Student: The target is the histidine biosynthesis bifunctional protein HisIE: MSSPRKLTSQDLIKWDADGLVVGVIQDSKTQQVLMVGYFSKDSLKITQDTGFVTFWSRSRKEIWVKGETSGNNFKVVDIHFDCDGDALLILVTPIGPACHTGAVTCFDGQIN

The starting nanobody, numbered sequentially along its chain, is: EVQLVESGGGLVQPGGSLRLSCAASGRISSISYTGWFRQAPGQEREFVALISKSGGSADYSDSAKGRFTISRDNAKNTVYLQMNSLKPEDTGVYFCAAIAPGGSAGYYWGQGTQVTVSS

Structure prediction before any mutation:
């Protein structure tokens, strides 16, 4: 497999049965994984157009701009997809804490 | 099935102000976000500002932050863009956009209103 490529067309994405693709949000400077979320075709298009990560909420069945209430947005630096096209890697500059708990990342808990 | 009509564009001197309006009609209950994009001649359409259905939160491009304010009057189904401290590089056609099911790639678009910042 060749190295990961930038996302240049949504046609390269393998959408799941619900029309969604999972995305991993990573801090572009520290390389820390900040959170994971789902994208519909529309929410990914909006993400690309606005430069603000915009998720599909499976529980609320609606799009939402990350940080729309708190101001703790994820500003897009770049978007990559994996070799099978069924997951995204989204490099961001986080504006404030990533998690509603106030933590830098939503992955600060341990199972050990 | 969502219609958007922009107004309020015009010619203004650098440092001046304009307020754009975007009146929505049709199936407006399905709109989740409304916002503004702009396009200068020969350039790609670029994001300016976005406001949620409730009107409680807004997001801005770097060029708009601090100078432009997006707001909403739900009784009139109208979204406003207050543009202050205008610069020549703000010149372009400003398009209202609504994010709703059935739109082209997620959007319904207005026809655009011209903003020209020139002495």
């Amino acid at each position: 497999m060749s190295s990961p490529r930038k996302l240049t067309s949504q046609d390269l994405i393998k959408w799941d049965a619900d029309g969604l693709v999972v995305g991993v949000i990573q801090d572009s400077k520290t390389q820390q994984v900040l959170m994971v979320g789902y994208f519909s075709k529309d929410s990914l298009k909006i993400t690309q157009d606005t430069g603000f990560v915009t998720f599909w909420s499976r529980s609320r069945k609606e799009i939402w701009v990350k940080g729309e209430t708190s101001g703790n947005n994820f500003k897009v630096v770049d978007i990559h997809f994996d070799c099978d096209g069924d997951a995204l890697l989204i490099l961001v500059t986080p504006i404030g804490p990533a998690c509603h708990t106030g933590a830098v990342t939503c992955f600060d808990g341990q199972i050990n | 099935e969502v219609q958007l009509v922009e107004s309020g564009g015009g010619l203004v001197q650098p440092g001046g102000s304009l307020r754009l309006s975007c009146a929505a009609s049709g199936r407006i209950s399905s709109i989740s976000y409304t916002g503004w994009f702009r396009q200068a001649p020969g350039q790609e359409r670029e994001f300016v500002a976005l406001i949620s259905k409730s009107g409680g939160s807004a997001d801005y491009s770097d060029s708009a932050k601090g100078r432009f304010t997006i707001s909403r009057d739900n009784a009139k189904n109208t979204v406003y863009l207050q543009m202050n401290s205008l610069k020549p590089e703000d010149t372009g056609v400003y398009f209202c956009a609504a994010i709703a099911p059935g739109g082209s790639a997620g959007y319904y678009w207005g026809q655009g209103t011209q903003v020209t910042v020139s002495s």

Tutor: All structures and binding effects here are inferred by computation, not observed.

Student: Does Y107W, in the binder's CDR3, give the target a stronger partner than the starting design, our template?

Tutor: No, a far weaker one is predicted. Y107 lies against I46 and D49 on a target helix and hydrogen-bonds to D49. The variant has no reliable pose, but tryptophan may fit poorly, being bulkier and lacking the hydroxyl.

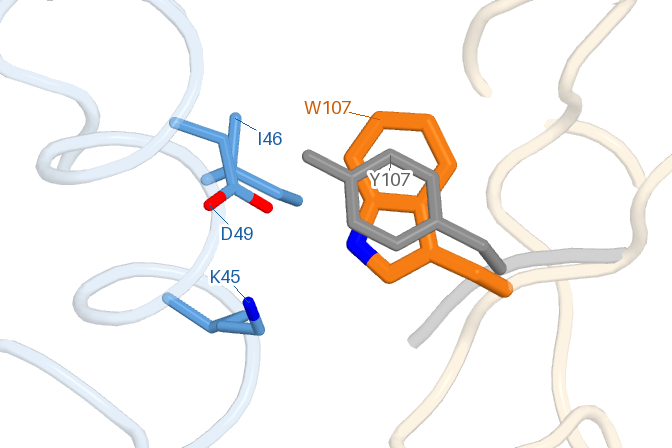
Y107W is overlaid on the template's pose near target K45, I46 and D49, with the old side chain gray, the new one orange and target residues blue. Dashes in these pictures mark polar contacts in a single prediction; some don't hold up in repeat predictions, and the text doesn't count them.

Student: Might Y33K, in CDR1, be expected to bind more poorly?

Tutor: Yes, far more poorly. Y33 rests on the target's V65 and E68, hydrogen-bonding to E68 and the V65 backbone. Lysine could in principle pair with E68, yet no convincing pose emerges. Perhaps its charge is unwelcome beside nonpolar V65.

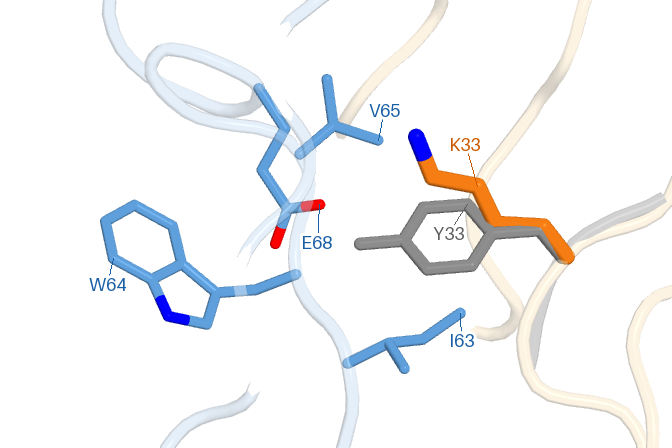
Y33K is overlaid on the template's pose near target I63, V65 and E68.

Student: True or false: with S54N/S57H, in CDR2, the binder no longer binds as well as the template.

Tutor: False; it is predicted to bind better and becomes the template. Position 54 makes no lasting contact either way. S57 touches the target's loop residue E68 and bonds to its backbone; H57 still touches E68 but hydrogen-bonds to N73 and the G67 backbone. Histidine's longer polar reach may help, though neither mutation is tested alone.

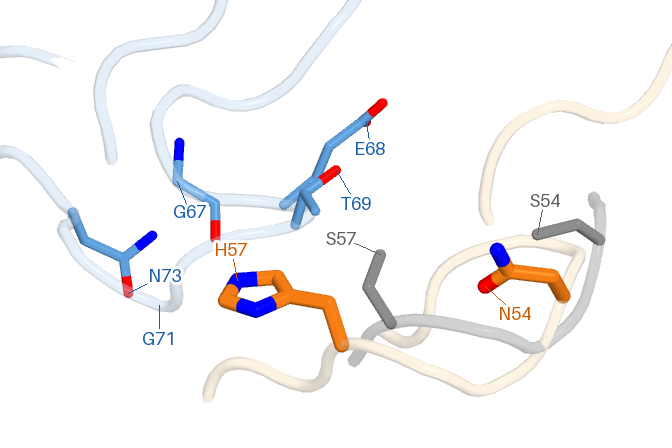
S54N/S57H is shown with target G67, E68 and N73.

Student: Does Y107L make the binder–target association less stable?

Tutor: Yes, far less stable in the prediction, with no dependable pose. Leucine might cover I46, but it cannot replace tyrosine's hydrogen bond to D49.

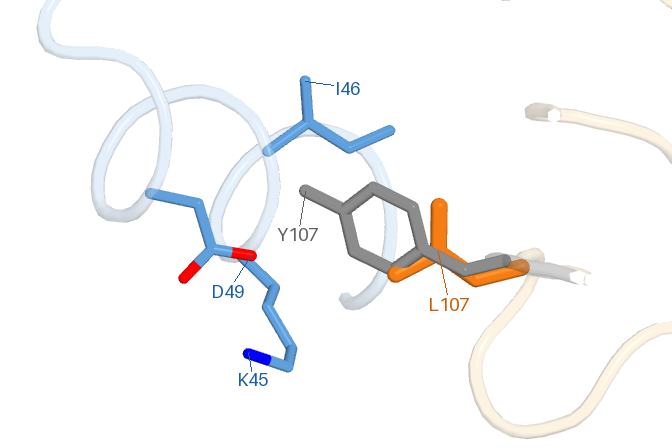
Y107L is overlaid on the template's pose near target K45, I46 and D49.

Student: Does D59L, in CDR2, give the target a stronger partner?

Tutor: Yes, a far stronger one is predicted, so it joins the template. D59 sits against the target's F52, whereas leucine reaches both F52 and V65. This greasy patch probably prefers a hydrocarbon to a charge that must shed water. Elsewhere, the binder's I99 gains contact with target I63, while Y33 loses its bond to the V65 backbone.

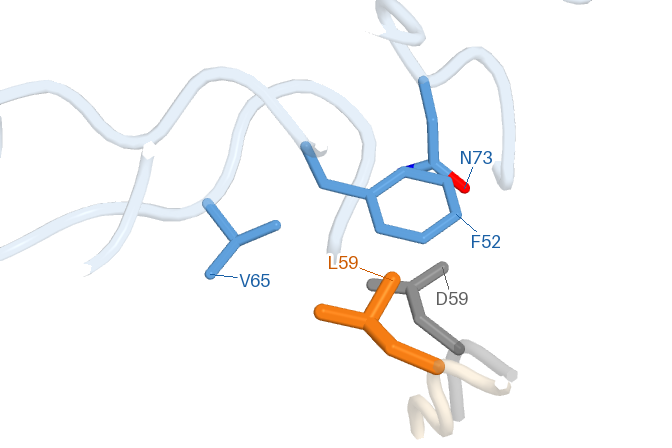
D59L is shown with target F52, V65 and N73.

Student: On this template, might Y107L be expected to bind more poorly?

Tutor: Yes, poorer binding is expected, though the drop is smaller than before. Tyrosine's contact with I46 and bond to D49 are gone, and leucine only grazes D49. The better fit at 59 may cushion the loss.

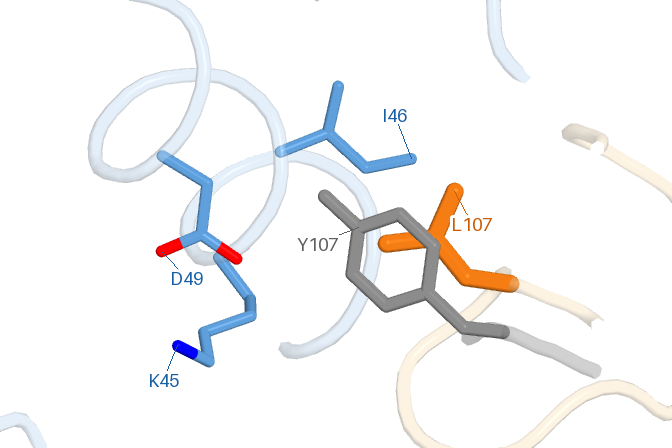
Y107L is shown with target K45, I46 and D49.

Student: True or false: with Y107R, the binder no longer binds as well.

Tutor: False; it is predicted to bind about as well, and the template stays. Arginine lies along I46 and D49 and forms a salt bridge with D49, apparently filling both of tyrosine's roles. Other contacts trade off: the binder's Y33 gains some, while F37, H57 and I99 lose some.

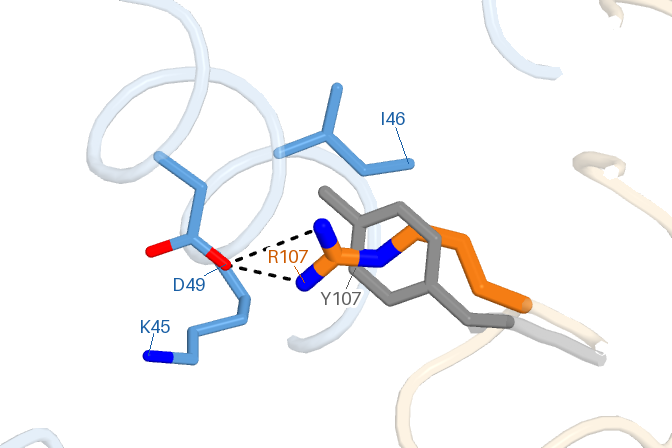
Y107R is shown with target K45, I46 and D49.

Student: Does Y33L make the association less stable?

Tutor: No, computed stability is about the same, so Y33 stays. Leucine keeps the contact with V65 but gives up the hydrogen bond to E68. That suggests covering V65 matters more than the bond.

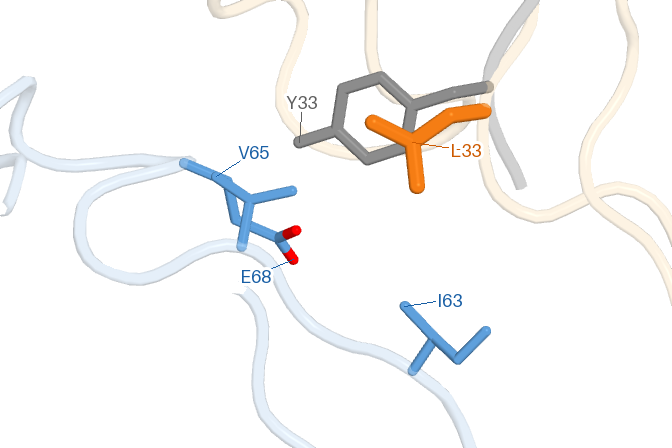
Y33L is shown with target I63, V65 and E68.

Student: Does S32F, in CDR1, give the target a stronger partner?

Tutor: No, an equivalent one is predicted, and it is not kept. Serine touches the target's I63, while phenylalanine leans on E62, a charged residue that probably offers the ring little. The binder's Y33 and H57 gain contacts around V65 and E68, but the H57–N73 and I99–I63 contacts disappear.

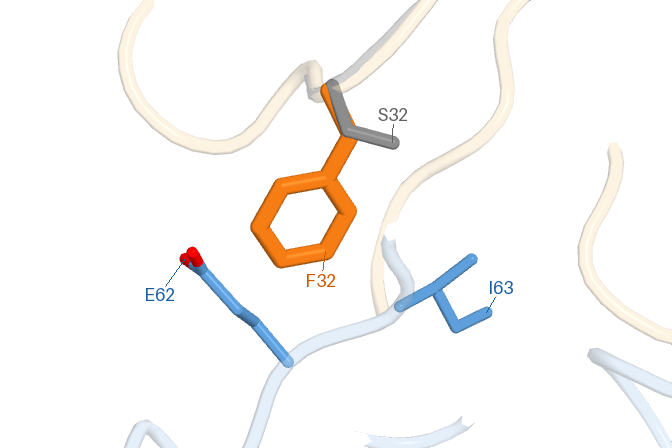
S32F is shown with target E62 and I63.

Student: Might Y107V be expected to bind more poorly?

Tutor: Yes, far more poorly. Where tyrosine engages I46 and D49, valine keeps no consistent contact. It seems too short to reach the helix, and it has no polar tip.

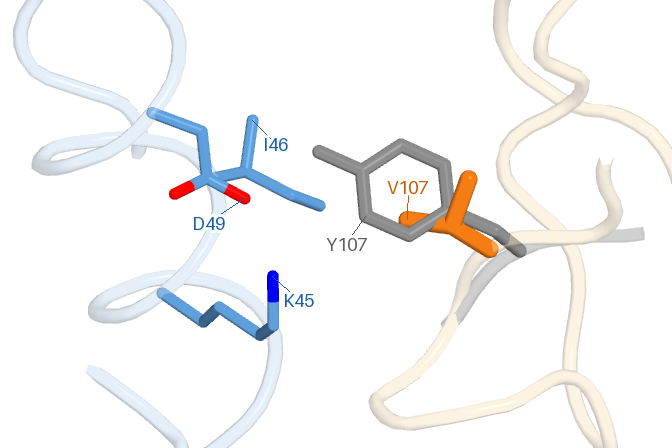
Y107V is shown with target K45, I46 and D49.

Student: True or false: with Y33M/L59D, the binder no longer binds as well.

Tutor: True, predicted binding is far weaker. The pose moves, and methionine touches F52 and V65 without tyrosine's bond to E68. D59 keeps F52, loses V65 and pairs with the target's K75, while the binder's D62 loses its own salt bridge there. H57 lets go of E68 and N73. Undoing D59L is a likely cause, but methionine's share is unknown.

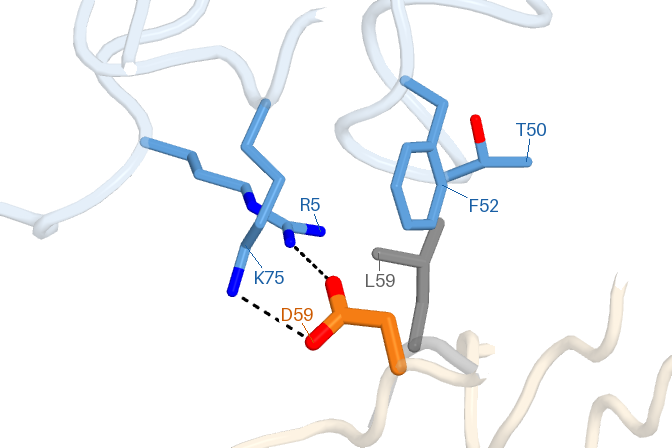
L59D is shown with target T50, F52 and K75, with the old binder laid onto the new pose.

Student: Does L50V/G106K, in CDR2 and CDR3, make the association less stable?

Tutor: Yes, it is modelled as less stable. The binder's L50 brushes the target's T50, and the shorter valine loses that touch. Lysine, like glycine, only skims D42, forming no salt bridge. The H57–N73 and I99–I63 contacts also go, but they do so in neutral variants too, so the cause is unclear.

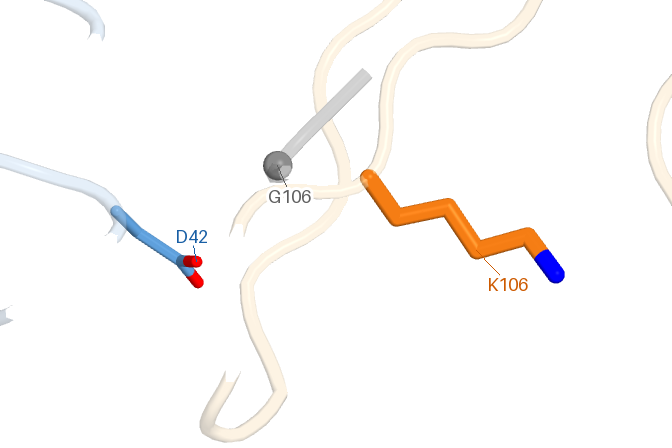
G106K is shown with target D42.

Student: Does L50P give the target a stronger partner?

Tutor: No, a far weaker one is predicted. Losing leucine's faint contact with T50 seems too little to explain that. Proline may distort the binder's backbone: the pose shifts, H57 gives up its packing against E68 and its bond to N73, and framework F37 leaves D49. New backbone bonds to E68 and a salt bridge from binder K53 to target E62 do not compensate.

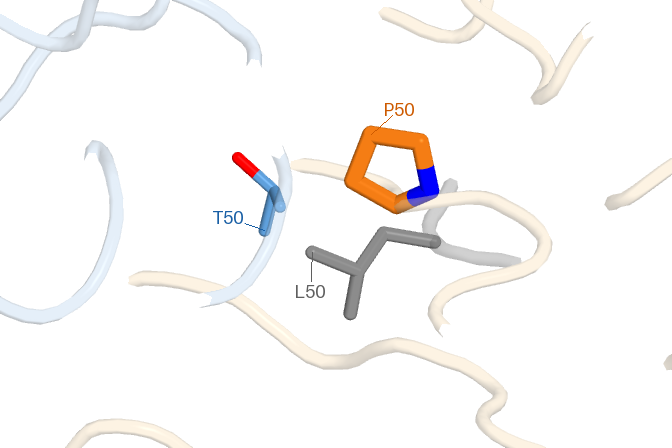
L50P is shown with target T50.

Student: Might G106E be expected to bind more poorly?

Tutor: No; binding should be similar, and glycine stays. Both residues hardly meet the target's D42, which may be why the added negative charge costs nothing evident.

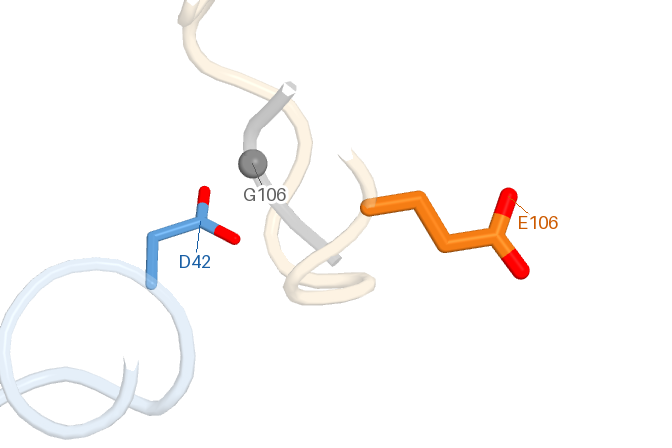
G106E is shown with target D42.

Student: True or false: with A58I/L59D, in CDR2, the binder no longer binds as well.

Tutor: True, it is predicted to bind far less well, with no trustworthy pose. A58 has no regular target contact, while L59 covers F52 and V65. Returning a charge to that patch is again the likely problem, though isoleucine may contribute.

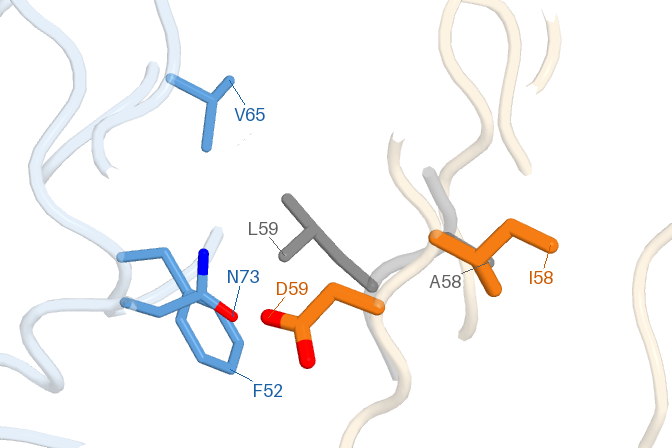
A58I/L59D is overlaid on the template's pose near target F52, V65 and N73.

Student: Does L50V/Y107Q make the association less stable?

Tutor: Yes, far less stable by prediction, and the pose is uncertain. Glutamine can donate hydrogen bonds, but may be too short to cover I46 and reach D49 as tyrosine and arginine do. Valine also replaces the leucine near T50, so the two effects cannot be separated.

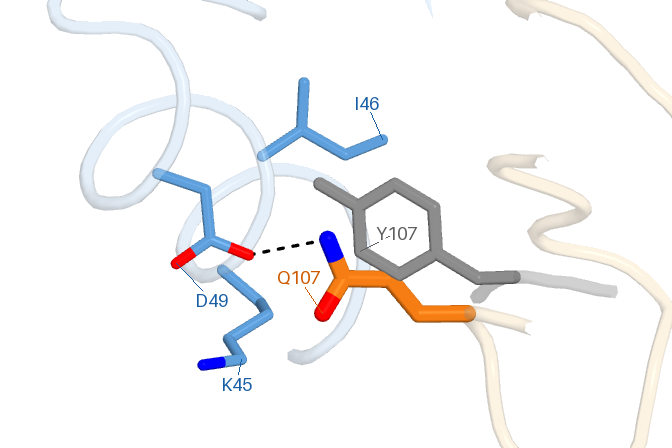
Y107Q is shown with target K45, I46 and D49.

Student: Does Y33W give the target a stronger partner?

Tutor: No, an equivalent one is predicted, so tyrosine remains. Tryptophan preserves the V65 contact and the bond to E68, and also rests against E68. Meanwhile the binder's H57 swaps E68 and N73 for the target's T69 and S70. There seems to be room for a larger ring, but no net reward.

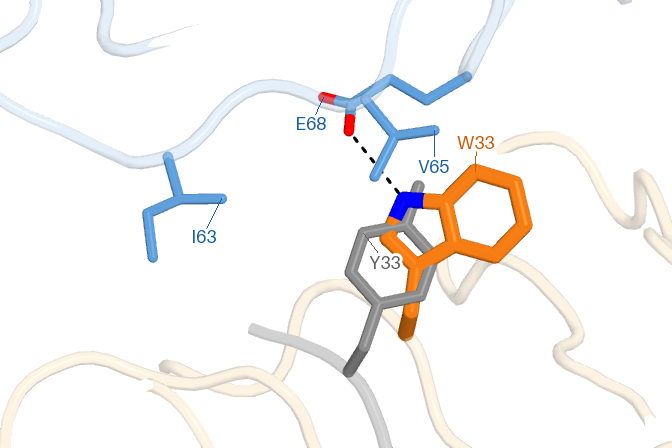
Y33W is shown with target I63, V65 and E68.

Student: Might A105W, in CDR3, be expected to bind more poorly?

Tutor: No; it should bind better, and it becomes the template. Alanine touches only the target's K45, whereas tryptophan spreads across the helical residues Q10, K41 and K45. Their tips are polar, but their hydrocarbon stems can support a broad ring, which probably explains the gain.

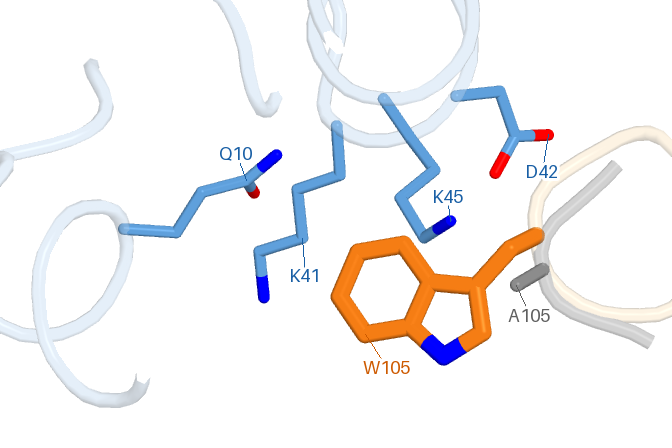
A105W is shown with target Q10, K41 and K45.

Student: Which design is best overall?

Tutor: The one carrying S54N/S57H/D59L/A105W, predicted to bind far better than the start, with a confidently modelled interface: EVQLVESGGGLVQPGGSLRLSCAASGRISSISYTGWFRQAPGQEREFVALISKNGGHALYSDSAKGRFTISRDNAKNTVYLQMNSLKPEDTGVYFCAAIAPGGSWGYYWGQGTQVTVSS

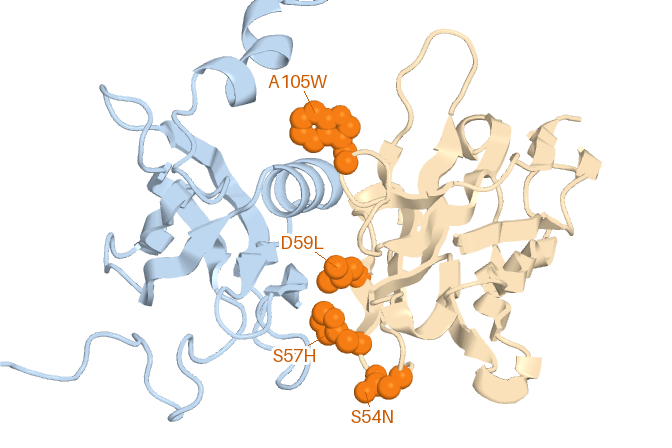
The whole final complex shows the target in pale blue, the binder in pale orange and the side chains that differ from the start as orange spheres.

Student: What does this target want from a binder?

Tutor: The predictions favor nonpolar cover for its F52 and V65: leucine at binder position 59, and tyrosine, leucine or tryptophan at 33. Against the target's helices, they favor tryptophan at 105, and tyrosine or arginine at 107 to lie on I46 and bond to D49. Histidine at 57 appears to suit the loop around G67, E68 and N73, although it arrives together with S54N.

The binder's unvaried residues complete the modelled interface: F37 on D49, F47 on T50, I99 on I46 and I63, and D62 paired with K75. The G106 backbone bonds to D42, but side chains tried at 106 and 32 bring no gain.

The predictions disfavor aspartate at 59, lysine at 33, proline at 50, and tryptophan, leucine, valine or probably glutamine at 107.